Interviewer: What chemical problem does this site pose?

Designer: The target, a bacterial dinitrogenase iron-molybdenum cofactor biosynthesis domain-containing protein, mixes nonpolar side chains with arginines and exposed loop backbone. A binder has to cover the greasy parts while leaving polar groups with partners or water. Every structure and effect here is computed, and none is confirmed by experiment.

Interviewer: The target sequence is: MKVAIPIFLDRISPRLDCARKLLVLEIEKNRLVEKRELDISHWPSDEKIIQLRRMGIGQLICGGIRLEDRSGLSRFGIQVASSLYGEVDTIIKEYLSGKLNVPCCRVRKRKGRRRGCI

The starting minibinder, of 84 residues, is: GLPYITVLNDTAIDSKGNEHIVEILIRRISSSRYEYKVYKDGKLIARGTASSKEEAYYYAMAEIIKKAGSEFKKPDPYEDFLKQ

In silico complex, binder last:
């Protein structure tokens, strides 16, 4: 599965919209198989979530995100873990050890069951 | 130094769905020094300095994510702020 992390230097980017670099992790059975860094500074803001879909991203780990972008990623079947901040290496270690629960989106008051957010 | 400008004025939504009015104000105090202030519902929740516009915005937004919420209603003003 491919996991994307917008970054700023050695830290997670404050928001998806403002990210100039993207870390892409290939994860197989909770093991990091590949890690690569992409320059995304030339991506239009309104096309960032489409590019994530085209790359086959299954999960986004980010800081802040616009509601419209979160909704779009959900429609693409991309899981979003938001509210992260700090050093990206620490976040990766916690993700791989299972200590970073990928928070599902907030519980929405739609009929139907959107479980998985704490 | 120069006066503060409002870089962000938006609604941040927390994990429980509560909405908070958040503001980021930033000013340049010298060629390599910036000062930021962060407000949540009109209350100052953070302030500090940074060596660049990019770092000032990063630190300010991180305080919002930490103390107010990580989902936002408006587009990110970051690129518009950098042009100023």
């Amino acid at each position: 599965m491919k996991v994307a992390i917008p970054i700023f230097l050695d830290r997670i980017s404050p928001r998806l919209d403002c990210a100039r670099k993207l870390l892409v992790l290939e994860i197989e059975k909770n093991r990091l198989v590949e890690k690569r860094e992409l320059d995304i500074s030339h991506w239009p803001s309104d096309e960032k979530i489409i590019q994530l879909r085209r790359m086959g991203i299954g999960q986004l780990i980010c800081g802040g995100i616009r509601l419209e972008d979160r909704s779009g990623l959900s429609r693409f079947g991309i899981q979003v873990a938001s509210s992260l901040y700090g050093e990206v290496d620490t976040i990766i270690k916690e993700y791989l050890s299972g200590k970073l629960n990928v928070p599902c989106c907030r519980v929405r008051k739609r009929k139907g069951r959107r479980r998985g957010c704490i | 130094g120069l006066p503060y400008i409002t870089v962000l004025n938006d609604t941040a939504i927390d994990s429980k769905g509560n909405e908070h009015i958040v503001e980021i104000l930033i000013r340049r105090i010298s060629s390599s020094r910036y000062e930021y202030k962060v407000y949540k519902d009109g209350k100052l929740i953070a302030r500090g300095t940074a060596s660049s516009k990019e770092e000032a915005y990063y630190y300010a937004m991180a305080e919002i994510i930490k103390k107010a919420g990580s989902e936002f209603k408006k587009p990110d003003p970051y690129e518009d702020f950098l042009k100023q």

We'll call the best design so far the template. Characterise the binding outcome of the binder edit Y78→F.

Designer: Predicted binding is about unchanged, so the template stays. Either ring, on the second helix, rests against target C18, suggesting that the hydroxyl adds little.

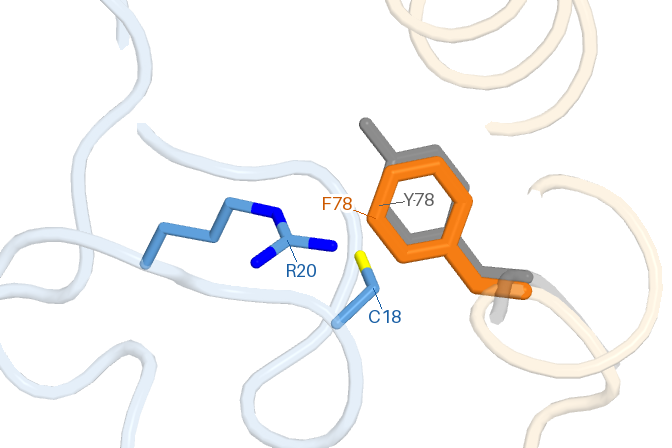
Y78→F beside target C18 and R20, with the old side chain gray, the new one orange and target residues blue. These views use one predicted model apiece and draw its polar contacts as dashes; some don't hold up in repeat predictions, and the text doesn't count them.

Interviewer: True or false: P75→I would boost affinity.

Designer: False; predicted affinity goes down. This loop proline grazes target R15, D17 and R66. Isoleucine settles against R66 and binder D10 pairs with target R15, but binder I13 and E71 lose target L67. Proline's rigidity may help position the neighbouring strand.

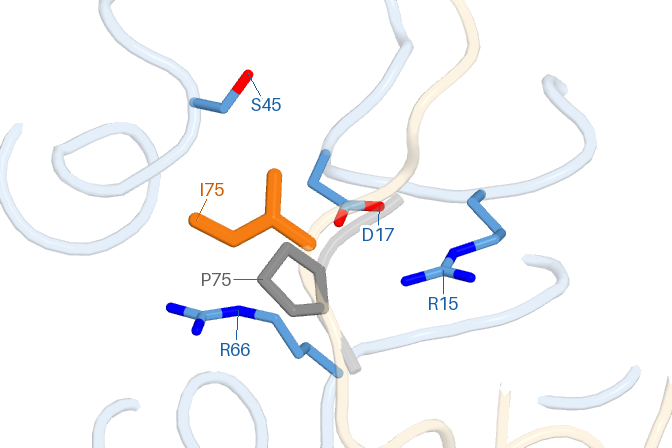
P75→I with target R15, D17 and R66.

Interviewer: Would swapping the template for L8→Y/S15→N/K66→L/Y78→H improve our hit?

Designer: No, a large predicted setback. Y8, on the first strand, gains a hydrogen bond to target R15, and loop residue 15 still has no steady partner. L66 and H78 keep target Y85 and C18 respectively, while binder D76 stops leaning on target D17. No single edit can be blamed.

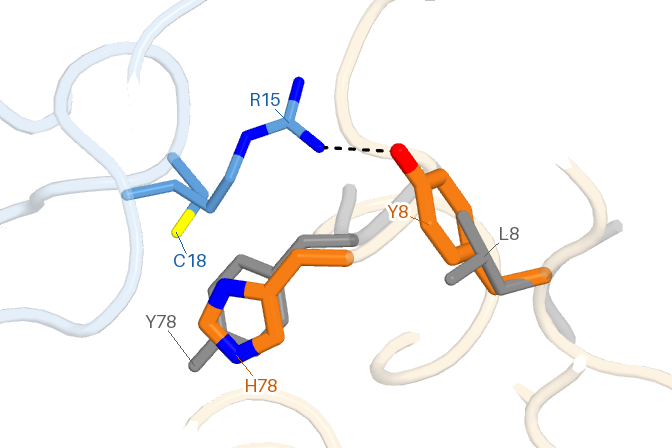
Y78→H and L8→Y with target R15 and C18.

Interviewer: Classify L82→I: enhancing, neutral or detrimental?

Designer: Neutral, as modelled. This second-helix leucine only brushes target R20, and isoleucine makes no lasting contact, so there seems little to lose.

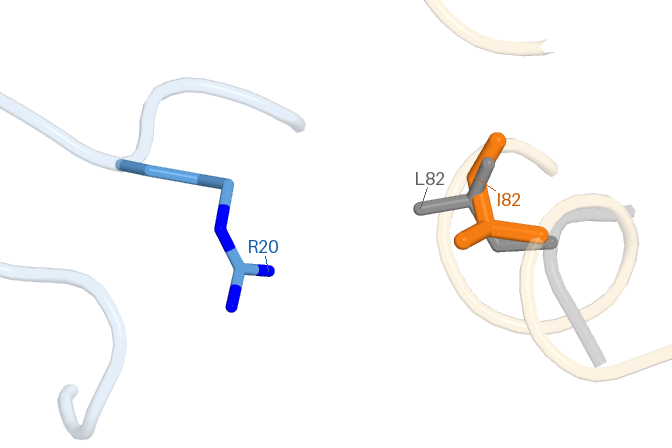
L82→I near target R20.

Interviewer: Characterise the outcome of E71→I.

Designer: Improved predicted binding, and this mutant becomes the template. On the fifth strand, glutamate lies against target L67 and R70, forming a salt bridge with the latter. Isoleucine gives up the bridge, keeps both neighbours and reaches target I118. Nonpolar packing apparently suits this spot, even though binder I13 loses target L67 and binder S70 loses its hydrogen bond to target S83.

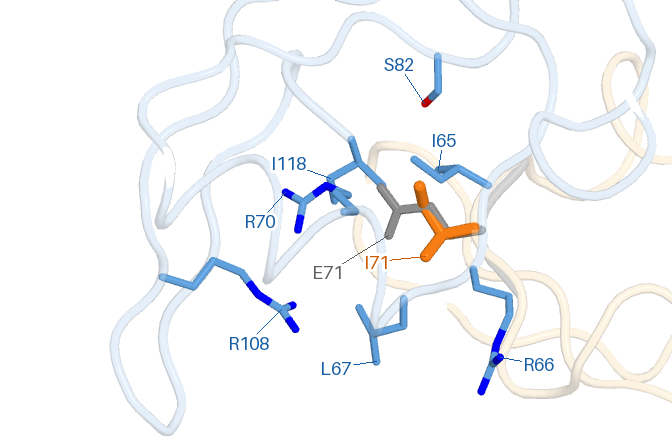
E71→I with target L67, R70 and I118.

Interviewer: True or false: S15→N alone would raise affinity.

Designer: False; expected affinity stays level. This loop position trades a faint touch on target I118 for equally faint ones on P103, C104 and V107. Binder I71 also loses target I118, apparently at little cost.

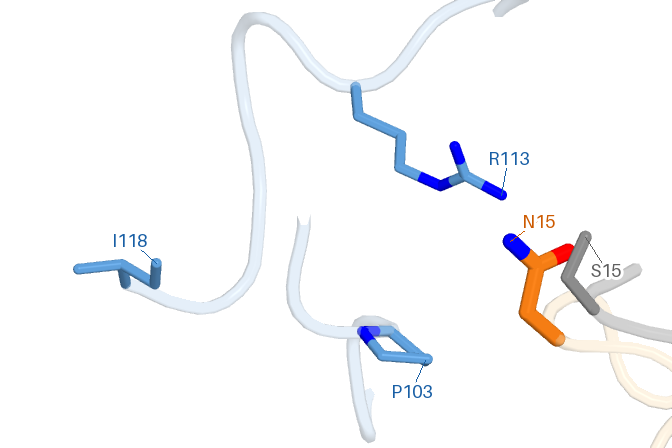
S15→N with target P103, R113 and I118.

Interviewer: Would M61→A improve on the template?

Designer: Yes, a predicted improvement, carried forward with I71. Methionine on the first helix contacts target P14 and R15, whereas alanine keeps only P14. Binder D76 loses hydrogen bonds to target D17 and C18, and binder I71 loses target I118. These losses don't explain the gain, though less bulk might let the helix sit better.

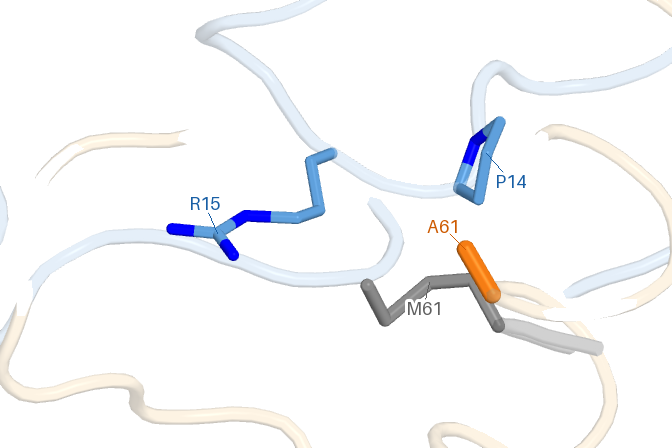
M61→A with target P14 and R15.

Interviewer: Is F72→Y enhancing, neutral or detrimental?

Designer: Detrimental in the prediction. Both fifth-strand rings lie against target R15 and G64, with the same backbone hydrogen bonds to target I65 and L67. The contacts offer no explanation; perhaps the hydroxyl is costly to bury.

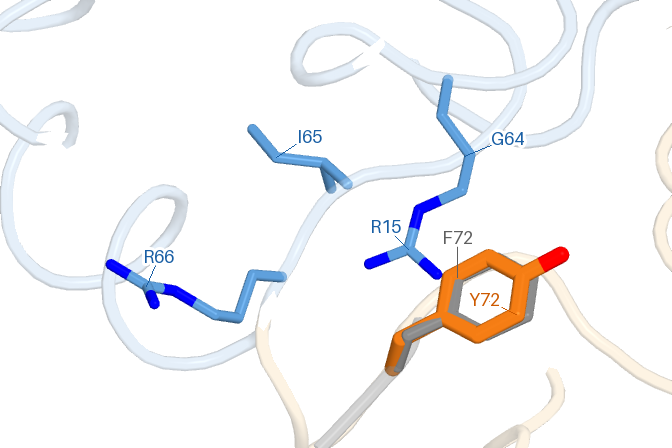
F72→Y with target R15, G64 and I65.

Interviewer: How would you characterise Y58→T?

Designer: Impaired binding is predicted. The first-helix tyrosine spans target F8, R11 and P14, and threonine no longer reaches R11. A small, beta-branched residue probably covers this patch less well, and it is generally less comfortable in a helix.

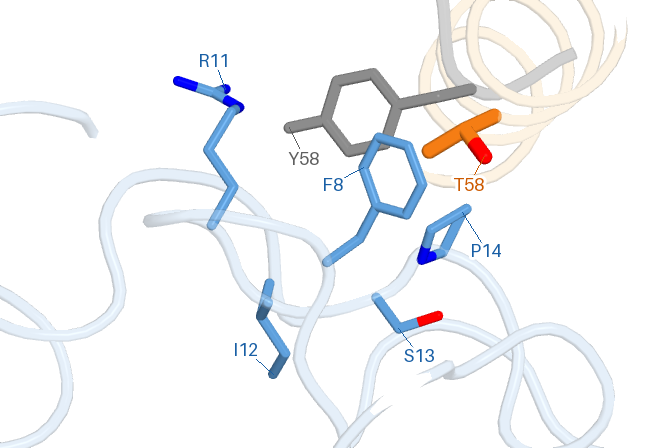
Y58→T with target F8, R11 and P14.

Interviewer: True or false: L8→F would strengthen binding.

Designer: False; computed affinity falls. Either side chain merely skims target R15. Binder D76 regains a backbone hydrogen bond to target D17, but binder Y57 and P75 lose target C18 and R66 respectively, hinting that the ring shifts the fit indirectly.

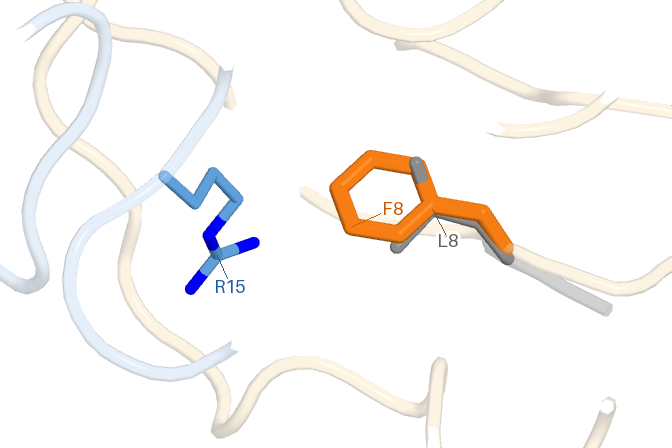
L8→F near target R15.

Interviewer: Would switching to A68→V/Y78→F/E79→W/L82→I give a better hit?

Designer: Yes, a modelled improvement, and all these edits join the template. Where E79 had no stable contact, W79 on the second helix lies against target C18, R20 and S41 and hydrogen-bonds to the backbone of target D17. Binder E54 gains a salt bridge with target R20. F78 keeps target C18, while V68 and I82 have no steady target partner. Tryptophan is a plausible contributor, but this mutant doesn't isolate it.

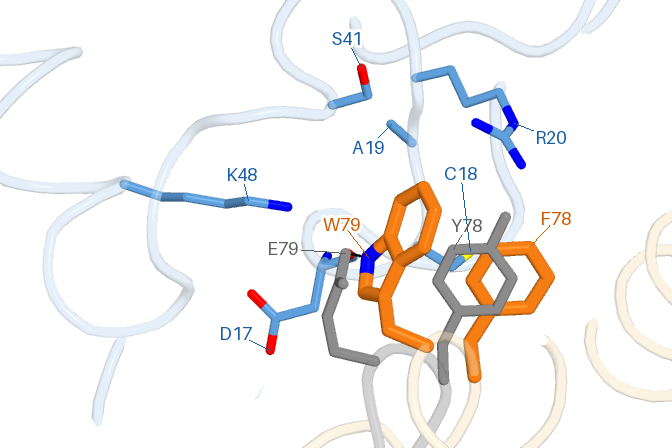
E79→W and Y78→F with target D17, C18, R20 and S41.

Interviewer: Classify the effect of W79→R.

Designer: Strongly detrimental to predicted affinity. Arginine hydrogen-bonds to the backbone of target S41, but forfeits the indole's contacts and brings positive charge near target K48. Binder Y57 and Y58 also lose target C18. Lost packing and repulsion probably both count.

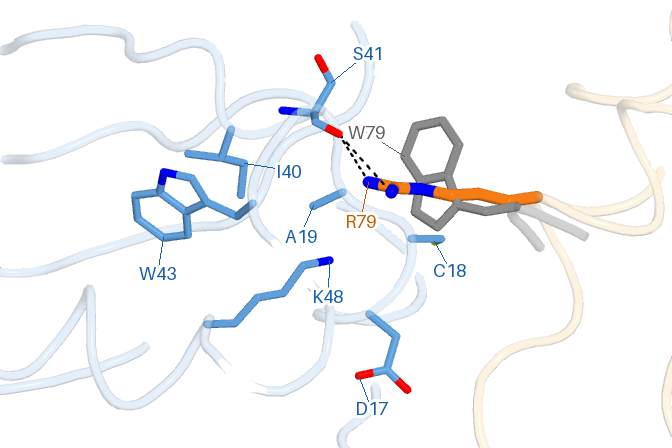
W79→R with target D17, C18, S41 and K48.

Interviewer: Characterise binding after F72→L.

Designer: Impaired, by prediction. Leucine preserves the backbone pairing and the contact with target R15 but loses target G64, which binder I65 now touches. A flat ring may fit better over glycine's exposed backbone.

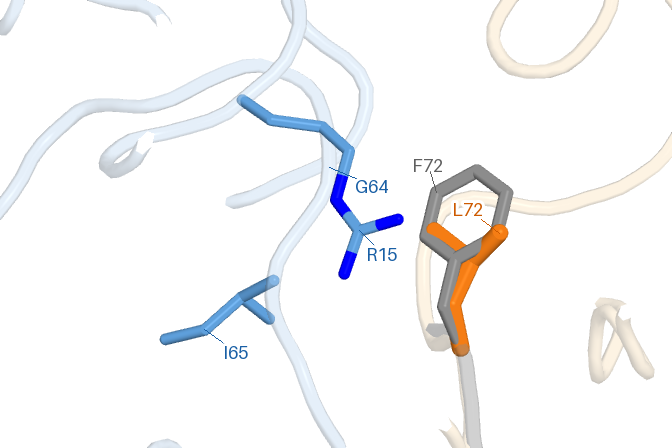
F72→L with target R15, G64 and I65.

Interviewer: True or false: Y58→F/K66→L/I71→M/K74→A would boost affinity.

Designer: False; modelled affinity drops. In this template, Y58 touches target C18 and hydrogen-bonds to its backbone. Phenylalanine loses both interactions and meets target R11 instead. In the loop, A74 loses the backbone hydrogen bond to target R15, while L66 and M71 retain their partners. Either missing bond could matter.

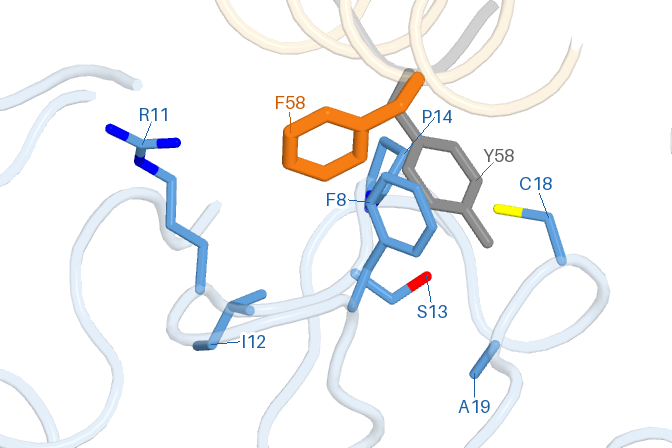
Y58→F with target F8, R11, P14 and C18.

Interviewer: Would Y58→L/I71→V/P75→E/F78→M be an upgrade?

Designer: No, a predicted setback. L58 holds target F8 and P14 but lets go of C18. V71 and M78 keep their neighbours. Binder E75 and D10 form salt bridges with target R66 and R15 respectively, yet those evidently don't offset the combined cost.

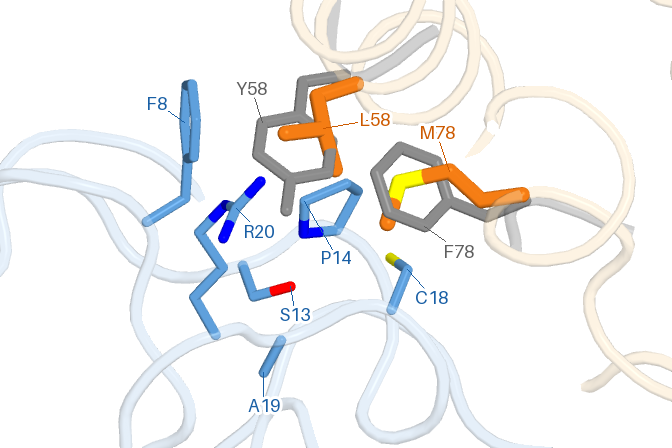
Y58→L and F78→M with target F8, P14 and C18.

Interviewer: How do you classify Y58→A?

Designer: Detrimental to computed affinity. Alanine still touches target F8 and P14 but loses the packing and hydrogen bond at target C18. As with threonine, the likely shortfall is reach and covered surface.

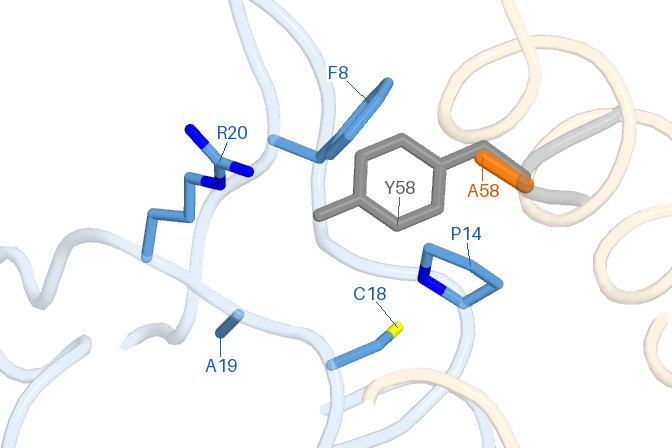
Y58→A with target F8, P14 and C18.

Interviewer: Characterise the outcome of L8→A/Y58→M/K66→N/F72→Y.

Designer: Greatly impaired predicted binding. A8 loses its light touch on target R15, M58 exchanges target C18 for R11, N66 adds a hydrogen bond to target Y85, and Y72 keeps its contacts. Binder D10 and D76 gain interactions, but binder E54 loses its bridge to target R20, and binder W79 its bond to target D17. F72→Y was unfavorable alone, though its share here is unknown.

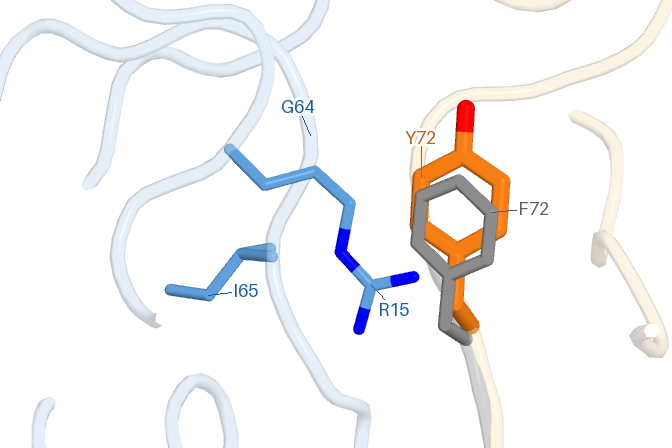
F72→Y with target R15, G64 and I65.

Interviewer: Which design comes out best overall?

Designer: The one carrying M61→A/A68→V/E71→I/Y78→F/E79→W/L82→I. It is predicted to bind far better than the start, with a confidently modelled interface.

Its sequence is: GLPYITVLNDTAIDSKGNEHIVEILIRRISSSRYEYKVYKDGKLIARGTASSKEEAYYYAAAEIIKKVGSIFKKPDPFWDFIKQ

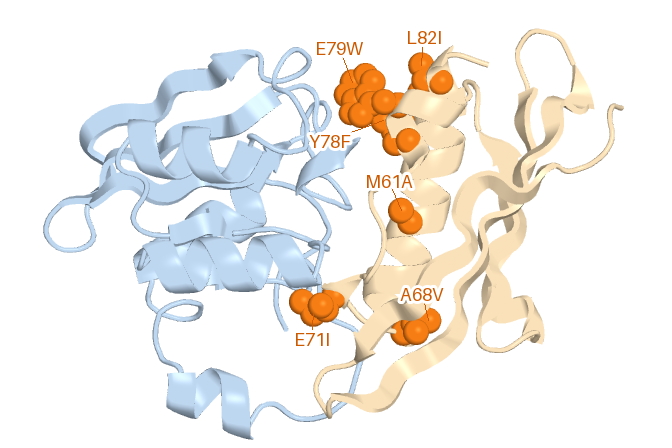
The final complex, with the target pale blue, the binder pale orange and side chains that differ from the start as orange spheres.

Interviewer: What does this target want from a binder?

Designer: The predictions favor a strand that pairs with the backbone of target I65 and L67, here through binder S70 and F72. Position 72 does best as phenylalanine, over target R15 and G64, and position 71 prefers isoleucine to glutamate. In the following loop, proline is preferred to isoleucine at 75, and D76 supplies a salt bridge to target R15, although its importance is untested.

On the helices, they favor small alanine at 61 beside target P14, tyrosine at 58 spanning target F8, P14 and C18, and tryptophan at 79 covering target C18, R20 and S41. Both aromatics combine broad packing with a hydrogen bond to target backbone. Binder positions 15, 78 and 82 tolerate conservative edits.

They argue against shrinking binder residue 58, leucine or tyrosine at 72, phenylalanine at 8, and positive charge at 79 near target K48. Added salt bridges are no guarantee of better predicted binding.